A glutamate beside a row of greasy helical side chains marks this site on the target, a bacterial Mor transcription activator domain-containing protein. The binder is a nanobody. All structures and outcomes here are computed predictions, not measurements.

Target: MSDVLVEFIREEIYQEGMRRGLDPKNALDTASVVEARIRQTFGGHEMYIHAMKKGARNQLIFADFSGNNHDQVCLKWGISRRTLQRIVADSYGAR

Starting binder: QVQLVESGGGSVQAGGSLRLSCAASGTTDGILIMGWFRQAPGKEREGVAALATGSGSTYYADSVKGRFTVSLDNAKNTVYLQMNSLKPEDTALYYCAALLVIWDGGGVVAVLAYWGQGTQVTVSA

Structure prediction before any mutation:
């Protein structure tokens, strides 16, 4: 991915953050991770690129987990099975 | 979840035109950018064109500027790539991609990429 495409992605994330009244200062790091992930994997798959907040990421991961889709969730989110089990255990224990 | 389905690929002689379509379905809220990538055998994947859904801004690779046009039909959740003045070097597997960004009060929470399976474009000399 060219520097021009990375800058396009960064600028559009930045502008969307401004429209939402949010702090988009992490936009460049996000665009760079997108470039790296695109080079590593390709195909008709849903792919997690990057999360800026682990707690919010973990909530999204828990919402994806159905009890029997471990491999899909781990592949999508780039996490180990052990990490997924910890996230699931923490979510039940967070009552 | 977002599914992307490409269509419109095929074979054409140099100088010809093709229009690729990519229909998005599922939970498409939050898609910020839709675009096209291509990969020829033995080459690295490259970005071709992209469109930001909020601003309408577009990106084009230098090799396709003036020949390719990306557009969006919001009513059909479909992005198009109009390819004119095709050259043999445009031969590749073309992939539709969508970038979904999730926000909260503290900024970006997550970025997800969705990919189509690809549609072949072959341009004969």
């Amino acid at each position: 991915m060219s520097d021009v495409l990375v800058e396009f992605i960064r600028e559009e994330i930045y502008q969307e953050g401004m429209r939402r009244g949010l702090d988009p200062k992490n936009a460049l790091d996000t665009a760079s991770v997108v470039e790296a992930r695109i080079r590593q994997t390709f195909g008709g798959h849903e792919m997690y690129i990057h999360a800026m907040k682990k707690g919010a990421r973990n909530q999204l991961i828990f919402a994806d987990f159905s009890g029997n889709n471990h491999d899909q969730v781990c592949l999508k989110w780039g996490i180990s099975r052990r990490t997924l089990q910890r996230i699931v255990a923490d979510s039940y224990g967070a009552r | 979840q977002v599914q992307l389905v490409e269509s419109g690929g095929g074979s054409v002689q140099a100088g010809g035109s093709l229009r690729l379509s990519c229909a998005a379905s599922g939970t498409t809220d939050g898609i910020l950018i839709m675009g096209w990538f291509r990969q020829a055998p033995g080459k690295e994947r490259e970005g071709v064109a992209a469109l930001a859904t909020g601003s309408g801004s577009t990106y084009y690779a230098d090799s396709v500027k003036g020949r390719f046009t990306v557009s969006l039909d919001n009513a059909k959740n479909t992005v198009y790539l109009q390819m004119n003045s095709l050259k043999p070097e445009d031969t590749a597997l073309y992939y539709c991609a969508a970038l979904l960004v999730i926000w909260d009060g503290g900024g970006v929470v997550a970025v997800l990429a969705y990919w189509g399976q690809g549609t072949q474009v072959t341009v004969s000399a």

Numbering is sequential along each chain, not by an antibody scheme. Changes are always in the binder, and the residues they touch belong to the target.

## Mutant 1

Q: Binder Ile33 in CDR1 rests against target Phe8, Ile9 and Glu12. How does isoleucine 33 to glutamine fare against the starting design?

A: Worse, by prediction, with no reliable pose. A polar amide probably suits this largely greasy patch poorly.

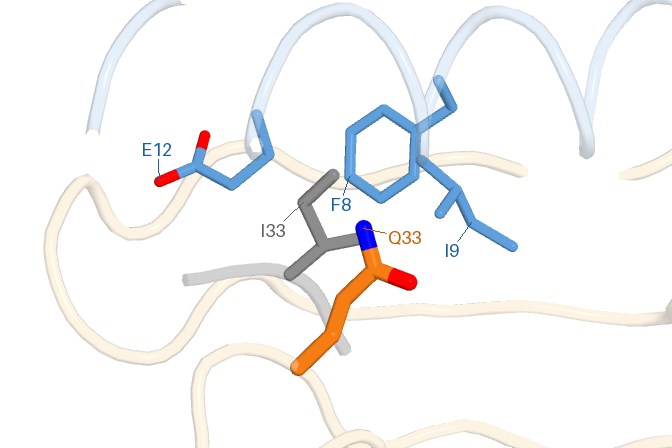
Isoleucine 33 to glutamine near Phe8, Ile9 and Glu12, with the old side chain gray, the new orange and target residues blue. The close-ups each come from a single predicted structure, whose polar contacts are dashed; the discussion ignores those that don't recur across predictions.

## Mutant 2

Q: Binder Val101 in CDR3 has no consistent contact. Does valine 101 to phenylalanine improve affinity?

A: No, predicted affinity is about equal. The ring reaches target Ile13, but binder Trp103 loses that contact, perhaps an even trade. The starting design stays.

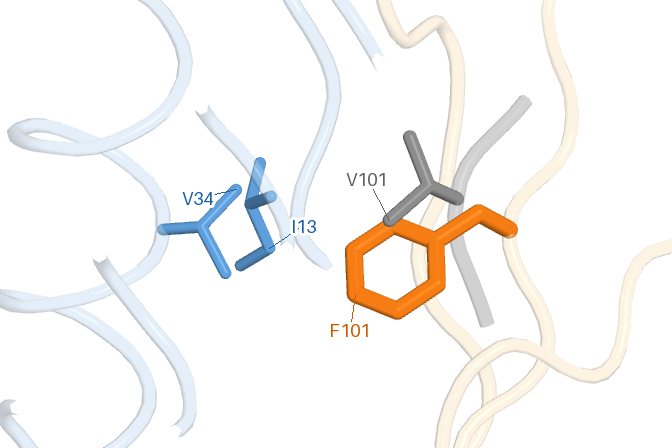
Valine 101 to phenylalanine, with target Ile13 and Val34.

## Mutant 3

Q: Binder Leu32 touches target Glu12, Ile13 and Glu16, Ser55 hydrogen-bonds to Glu12, and Gly107 grazes Leu22 and Asp23. Do leucine 32 to asparagine, serine 55 to phenylalanine and glycine 107 to phenylalanine tighten or loosen binding?

A: Predicted binding loosens. The rings find target Gln15, Met52 and Lys53, apparently too little to repay the lost hydrogen bond, the packing at 32 and binder Asp104's salt bridge to Lys53.

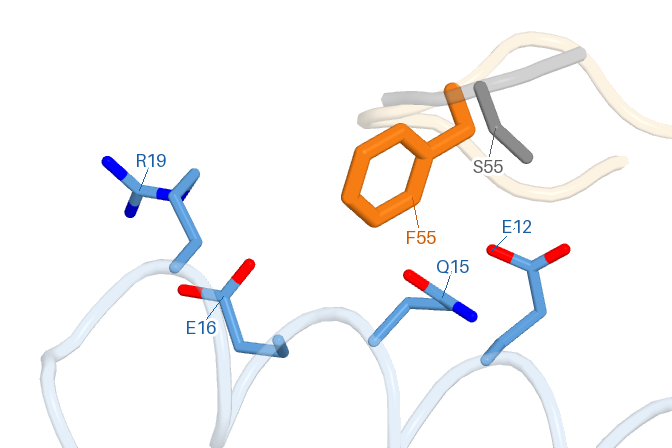
Serine 55 to phenylalanine, with target Glu12, Gln15, Glu16 and Arg19.

## Mutant 4

Q: Binder Gly54 in CDR2 grazes target Arg19, Val101 lacks a steady partner, and Ala113 in CDR3 touches Ile49 and bonds to Met47's backbone. Should glycine 54, valine 101 and alanine 113, each to phenylalanine, leave binding intact?

A: They change predicted binding for the better and are kept. Phe54 meets target Glu16 and Arg19, Phe101 meets Ile13 and Glu16, and Phe113 covers Ile9 and Phe42, retaining its backbone bond. Added buried surface probably helps, though Phe101 alone was neutral.

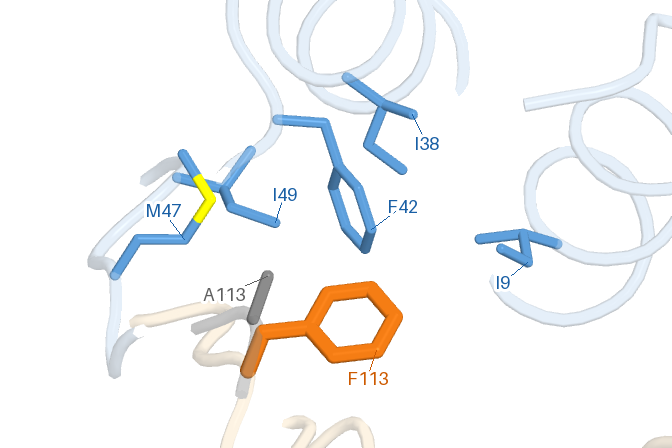
Alanine 113 to phenylalanine, with target Ile9, Ile38, Phe42, Met47 and Ile49.

## Mutant 5

Q: Binder Ile31 in CDR1 makes no lasting contact. With isoleucine 31 to serine, does the binder hold on differently?

A: Yes, it is predicted to hold better, and becomes the best design so far. Ser31 only brushes target Glu16 and Arg20, but the pose shifts, bringing binder Phe101 onto Ile9 and Val34. The benefit may lie in that reseating.

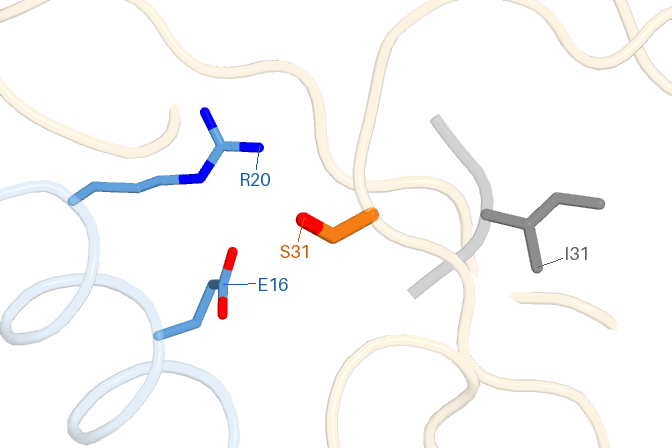
Isoleucine 31 to serine near target Glu16 and Arg20, the old binder overlaid on the new pose.

## Mutant 6

Q: Binder Tyr59 in CDR2 hydrogen-bonds to target Ser2 and covers Val4, Leu5 and Phe8. Trp103 in CDR3 spans Ile13, Glu16, Gly17, Arg20 and Thr30. What follows from tyrosine 59 to methionine with tryptophan 103 to lysine?

A: Severely impaired predicted binding, and no trustworthy pose. Two broad aromatic surfaces go at once, so either could be responsible.

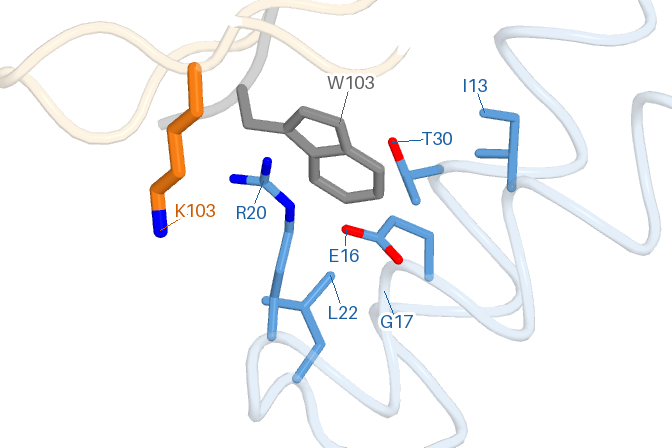
Tryptophan 103 to lysine, overlaid on the earlier pose, with target Ile13, Glu16, Gly17 and Arg20.

## Mutant 7

Q: Binder Ala52 touches target Glu12, Gly106 grazes Leu22, and Ala110 grazes Met52 and Leu60. How do alanine 52 to serine, glycine 106 to alanine and alanine 110 to aspartate fare against the best design so far?

A: About equally, by prediction, so none is kept. Ser52 hydrogen-bonds to target Glu12, but the pose shifts and binder Phe54 leaves that glutamate, possibly cancelling the gain. The other two remain peripheral.

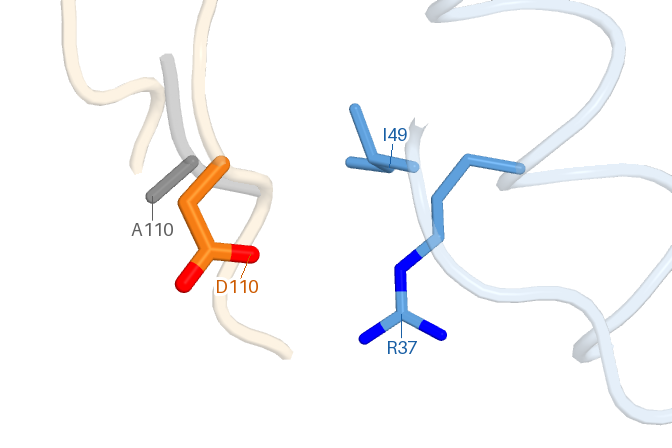
Alanine 110 to aspartate near target Arg37 and Ile49, the old binder overlaid on the new pose.

## Mutant 8

Q: Binder Tyr59 covers the start of the target chain, and Phe101 touches Ile9, Ile13 and Val34. Does tyrosine 59 to asparagine with phenylalanine 101 to histidine improve affinity?

A: No, predicted affinity is far poorer, and no dependable pose emerges. Both changes put smaller, more polar groups against hydrophobic surface, a likely shared cause.

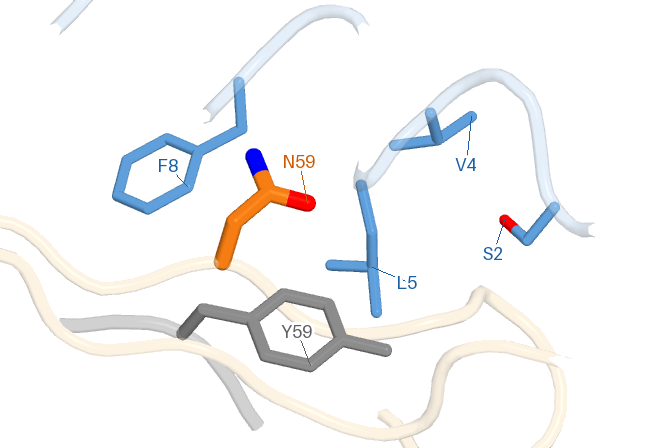
Tyrosine 59 to asparagine, with target Ser2, Val4, Leu5 and Phe8.

## Mutant 9

Q: In CDR3, binder Gly105 skims target Leu22, and Ala110 skims Met52 and Leu60. Do glycine 105 to serine and alanine 110 to aspartate tighten or loosen binding?

A: Predicted binding tightens, and both are carried forward. Ser105 still only skims Leu22 and Asp110 has no steady partner, so the contacts do not explain the gain.

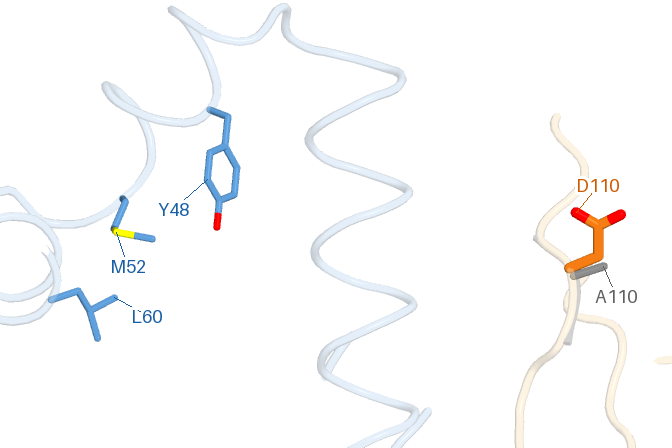
Alanine 110 to aspartate, with target Tyr48, Met52 and Leu60.

## Mutant 10

Q: Binder Ala50 grazes target Leu5 and Phe8, Val111 touches Arg37, and Phe113 now covers Arg37, Ile38, Thr41 and Phe42. Should alanine 50 to lysine, valine 111 to aspartate and phenylalanine 113 to tyrosine leave binding intact?

A: They change predicted binding greatly for the worse, leaving no credible pose. Burying two charges and a hydroxyl is probably costly, though none is tested separately.

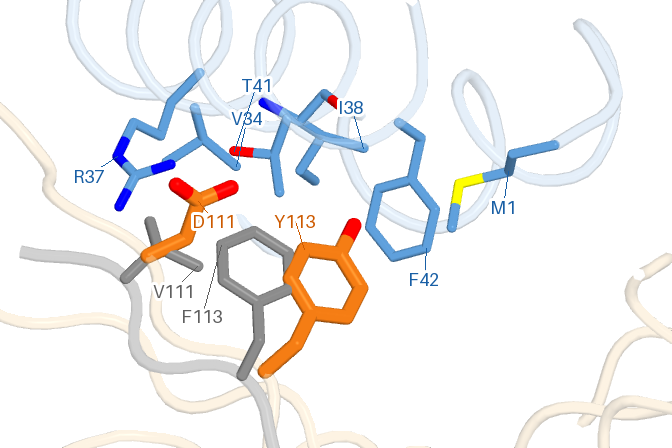
Phenylalanine 113 to tyrosine and valine 111 to aspartate, overlaid on the earlier pose, with target Arg37, Ile38 and Phe42.

## Mutant 11

Q: Binder Phe54 lies on target Glu12 and Glu16, and Phe101 on Ile9, Ile13 and Val34. With phenylalanine 54 to serine and phenylalanine 101 to arginine, does the hold differ?

A: Yes, much of the predicted hold is lost. Ser54 hydrogen-bonds to Glu16, but Arg101 leaves the greasy patch and approaches target Arg20, which probably repels it. The pose shifts, and binder Trp103 loses much of its packing.

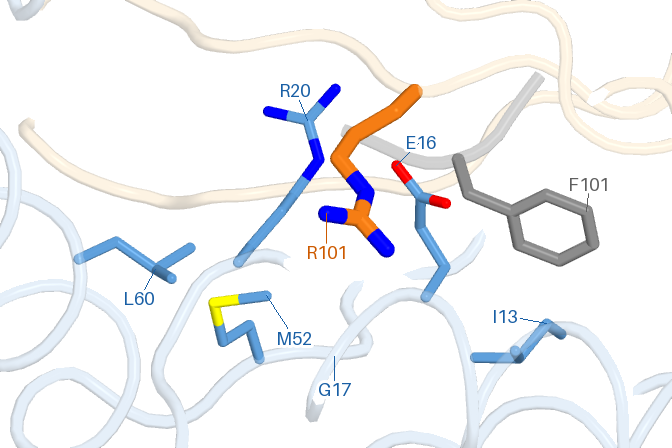
Phenylalanine 101 to arginine near target Ile13, Glu16 and Arg20, the old binder overlaid on the new pose.

## Mutant 12

Q: Binder Trp103 stretches from target Ile13 across Gly17 to Thr30. What is the outcome of tryptophan 103 to tyrosine?

A: Greatly impaired predicted binding. In a shifted pose, tyrosine touches target Glu16, Arg20 and Leu22 but misses Ile13, Gly17 and Thr30, and binder Val108 loses its contacts. A single ring seems too small for the flat space over the glycine.

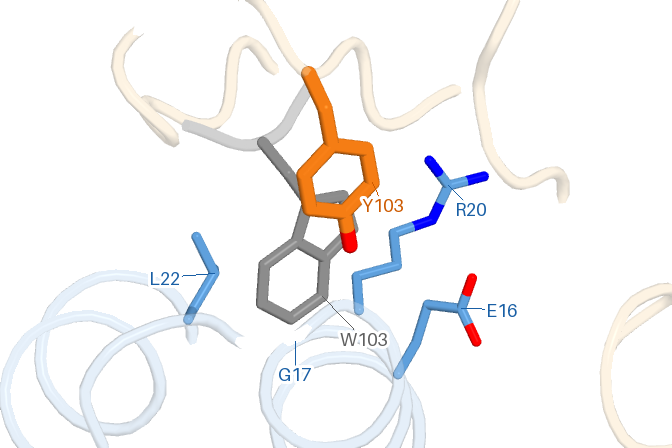
Tryptophan 103 to tyrosine near target Glu16, Gly17, Arg20 and Leu22, the old binder overlaid on the new pose.

## Mutant 13

Q: Binder Ile33 now touches only target Ile9. How does isoleucine 33 to valine fare?

A: About equally, by prediction, and it is not kept. Valine makes no consistent contact, suggesting that this one matters little in the present pose.

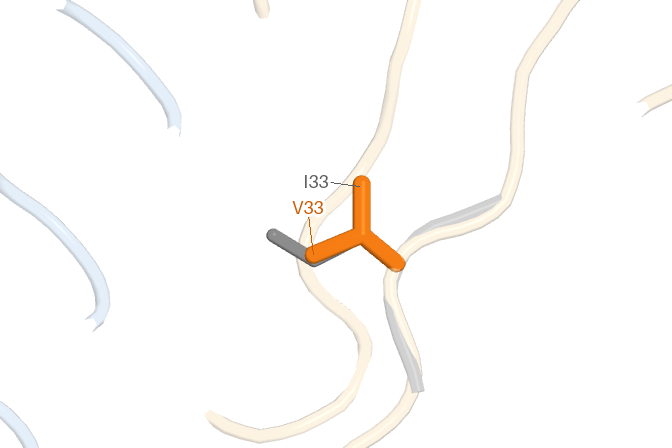
Isoleucine 33 to valine, the old binder overlaid on the new pose, with no target residue close enough to draw.

## Mutant 14

Q: Binder Phe54 and Trp103 both touch target Glu16, while Val108 touches Val34 and hydrogen-bonds through backbone to Thr30. Do phenylalanine 54 to arginine, tryptophan 103 to arginine and valine 108 to glutamine improve affinity?

A: No, predicted affinity is much poorer. The pose moves: Arg54 meets like-charged target Arg19, Arg103 finds no steady partner, and Gln108 only brushes His50 and Arg57. Binder Ser55 and Ser57 also release Glu12. Repulsion and lost packing probably both contribute.

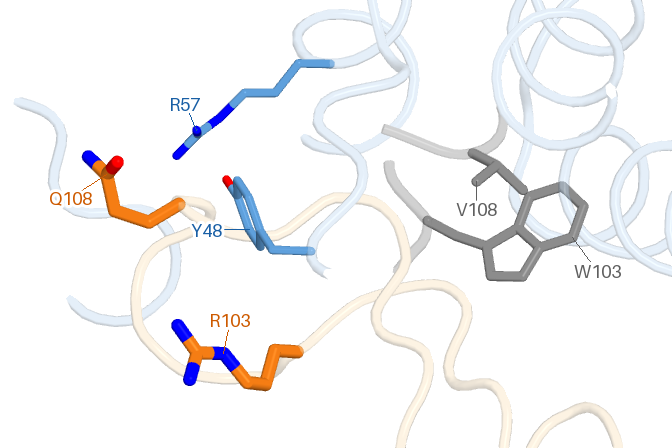
Tryptophan 103 to arginine and valine 108 to glutamine near target Tyr48 and Arg57, the old binder overlaid on the new pose.

## Mutant 15

Q: Binder Tyr59 bonds to target Ser2 and covers Val4, Leu5 and Phe8. Does tyrosine 59 to tryptophan tighten or loosen binding?

A: Neither; it is predicted to bind about as well, and tyrosine stays. The packing survives without the Ser2 bond, suggesting that aromatic coverage matters more than the hydroxyl.

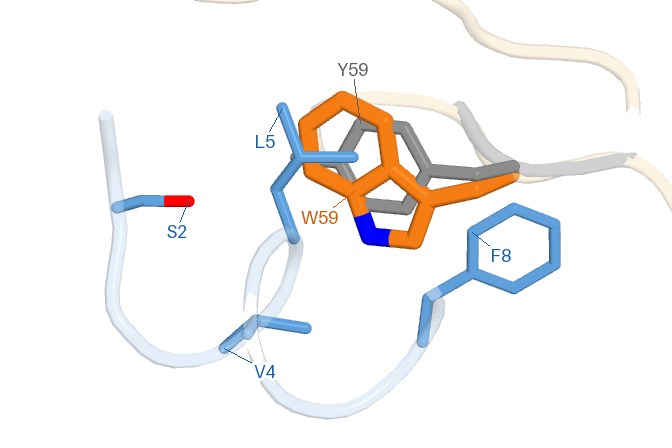
Tyrosine 59 to tryptophan near target Ser2, Val4, Leu5 and Phe8, the old binder overlaid on the new pose.

## Mutant 16

Q: Binder Ile33 touches target Ile9, and Tyr59 spans Ser2 to Phe8. Should isoleucine 33 to threonine with tyrosine 59 to alanine leave binding intact?

A: They change predicted binding for the worse. Thr33 barely reaches Ile9, and Ala59 keeps only Phe8. Since valine at 33 was tolerated, the missing ring is the likelier cause.

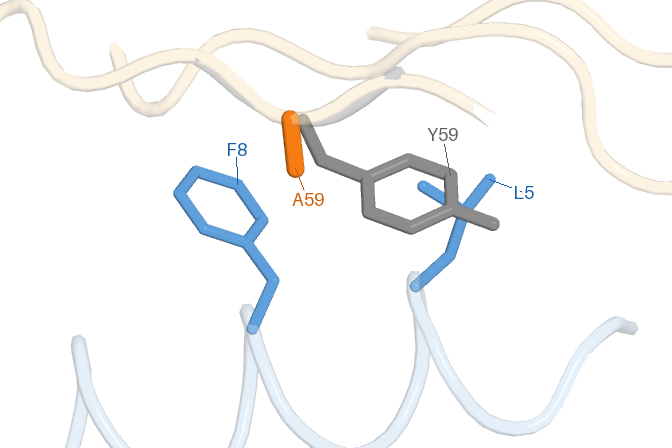
Tyrosine 59 to alanine near target Leu5 and Phe8, the old binder overlaid on the new pose.

## Mutant 17

Q: Binder Ile33 and Leu99 both touch target Ile9, and Leu99 also reaches Ile38. With isoleucine 33 to valine and leucine 99 to isoleucine, does the hold differ?

A: Not really; the predicted hold is similar, and neither is kept. Both pull back from Ile9, while binder Phe101 picks up Ile38, perhaps compensating.

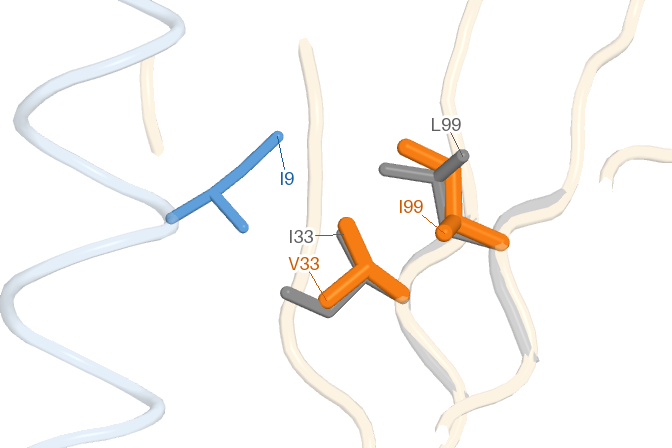
Leucine 99 to isoleucine and isoleucine 33 to valine near target Ile9, the old binder overlaid on the new pose.

## Mutant 18

Q: Binder Ser57 touches target Phe8 and hydrogen-bonds to Glu12, while Phe101 and Phe113 cover the patch around Ile9 and Ile38. What follows from serine 57 to isoleucine, phenylalanine 101 to valine and phenylalanine 113 to alanine?

A: Heavily impaired predicted binding. Ile57 still packs but cannot hydrogen-bond, Val101 loses target Ile9, and Ala113 loses Arg37 and Ile38. These losses probably add up.

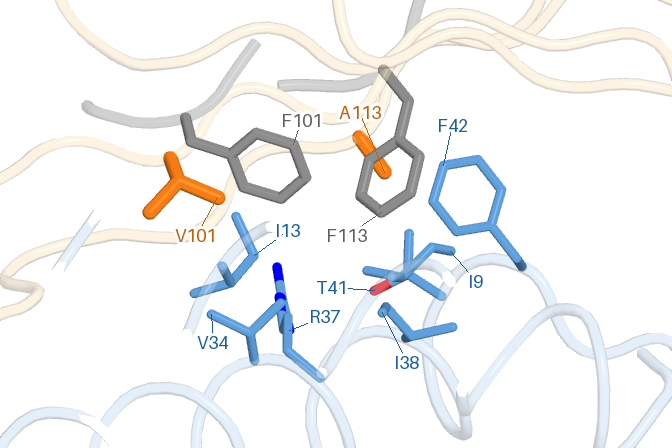
Phenylalanine 113 to alanine and phenylalanine 101 to valine, with target Ile9, Ile13, Val34 and Ile38.

## Mutant 19

Q: Binder Phe101 bridges target Ile9, Ile13 and Val34. How does phenylalanine 101 to isoleucine fare?

A: Worse, by prediction. Isoleucine keeps Ile13 and Val34 but misses Ile9, and binder Val108 loses its bond to Thr30. In this pose, the ring's reach seems to matter.

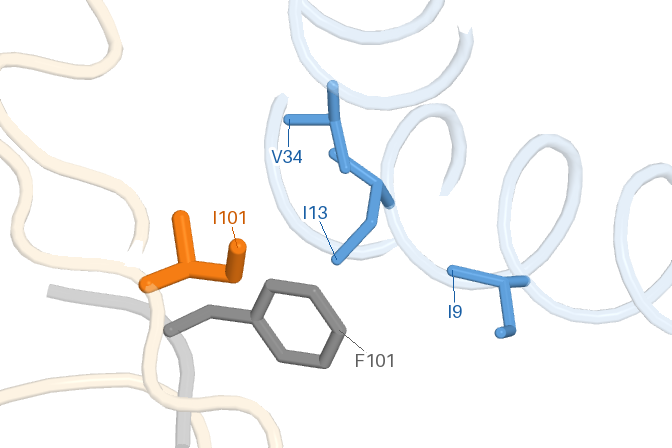
Phenylalanine 101 to isoleucine, with target Ile9, Ile13 and Val34.

## What the target wants

The best design overall is mutant 9, predicted to bind far better than the start, with a confidently modelled interface. It carries Ser31, Phe54, Phe101, Ser105, Asp110 and Phe113.

Final binder: QVQLVESGGGSVQAGGSLRLSCAASGTTDGSLIMGWFRQAPGKEREGVAALATFSGSTYYADSVKGRFTVSLDNAKNTVYLQMNSLKPEDTALYYCAALLFIWDSGGVVDVLFYWGQGTQVTVSA

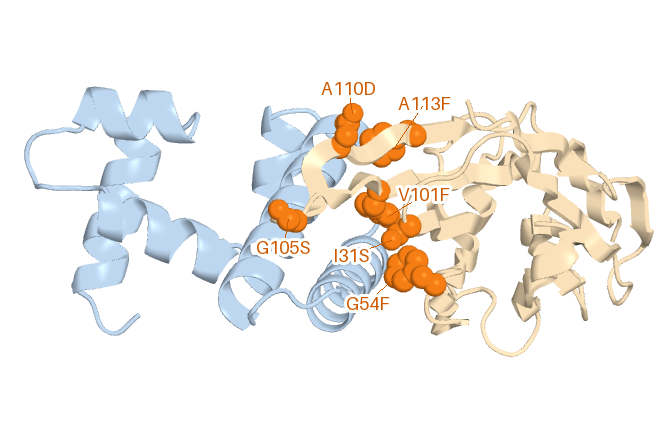
The final complex, with target pale blue, binder pale orange and changed side chains as orange spheres.

The predictions favor broad aromatic coverage of the target's helices. Single changes give the clearest support to binder Trp103 over target Gly17 and Phe101 across Ile9, Ile13 and Val34. Binder position 59 accepts tyrosine or tryptophan over target Val4, Leu5 and Phe8. Phe54 on target Glu12 and Glu16, and Phe113 on Ile38 and Phe42, also look useful, though they are tested only in combination.

Among small residues, the predictions favor binder Ser55 and Ser57 hydrogen-bonding to target Glu12, and Ser31, which in the final model bonds to Arg20. Positions 33 and 99 tolerate modest hydrophobic swaps. The predictions disfavor shrinking the central rings, putting polar or charged groups on the greasy patch, and bringing positive charge near target Arg19 or Arg20.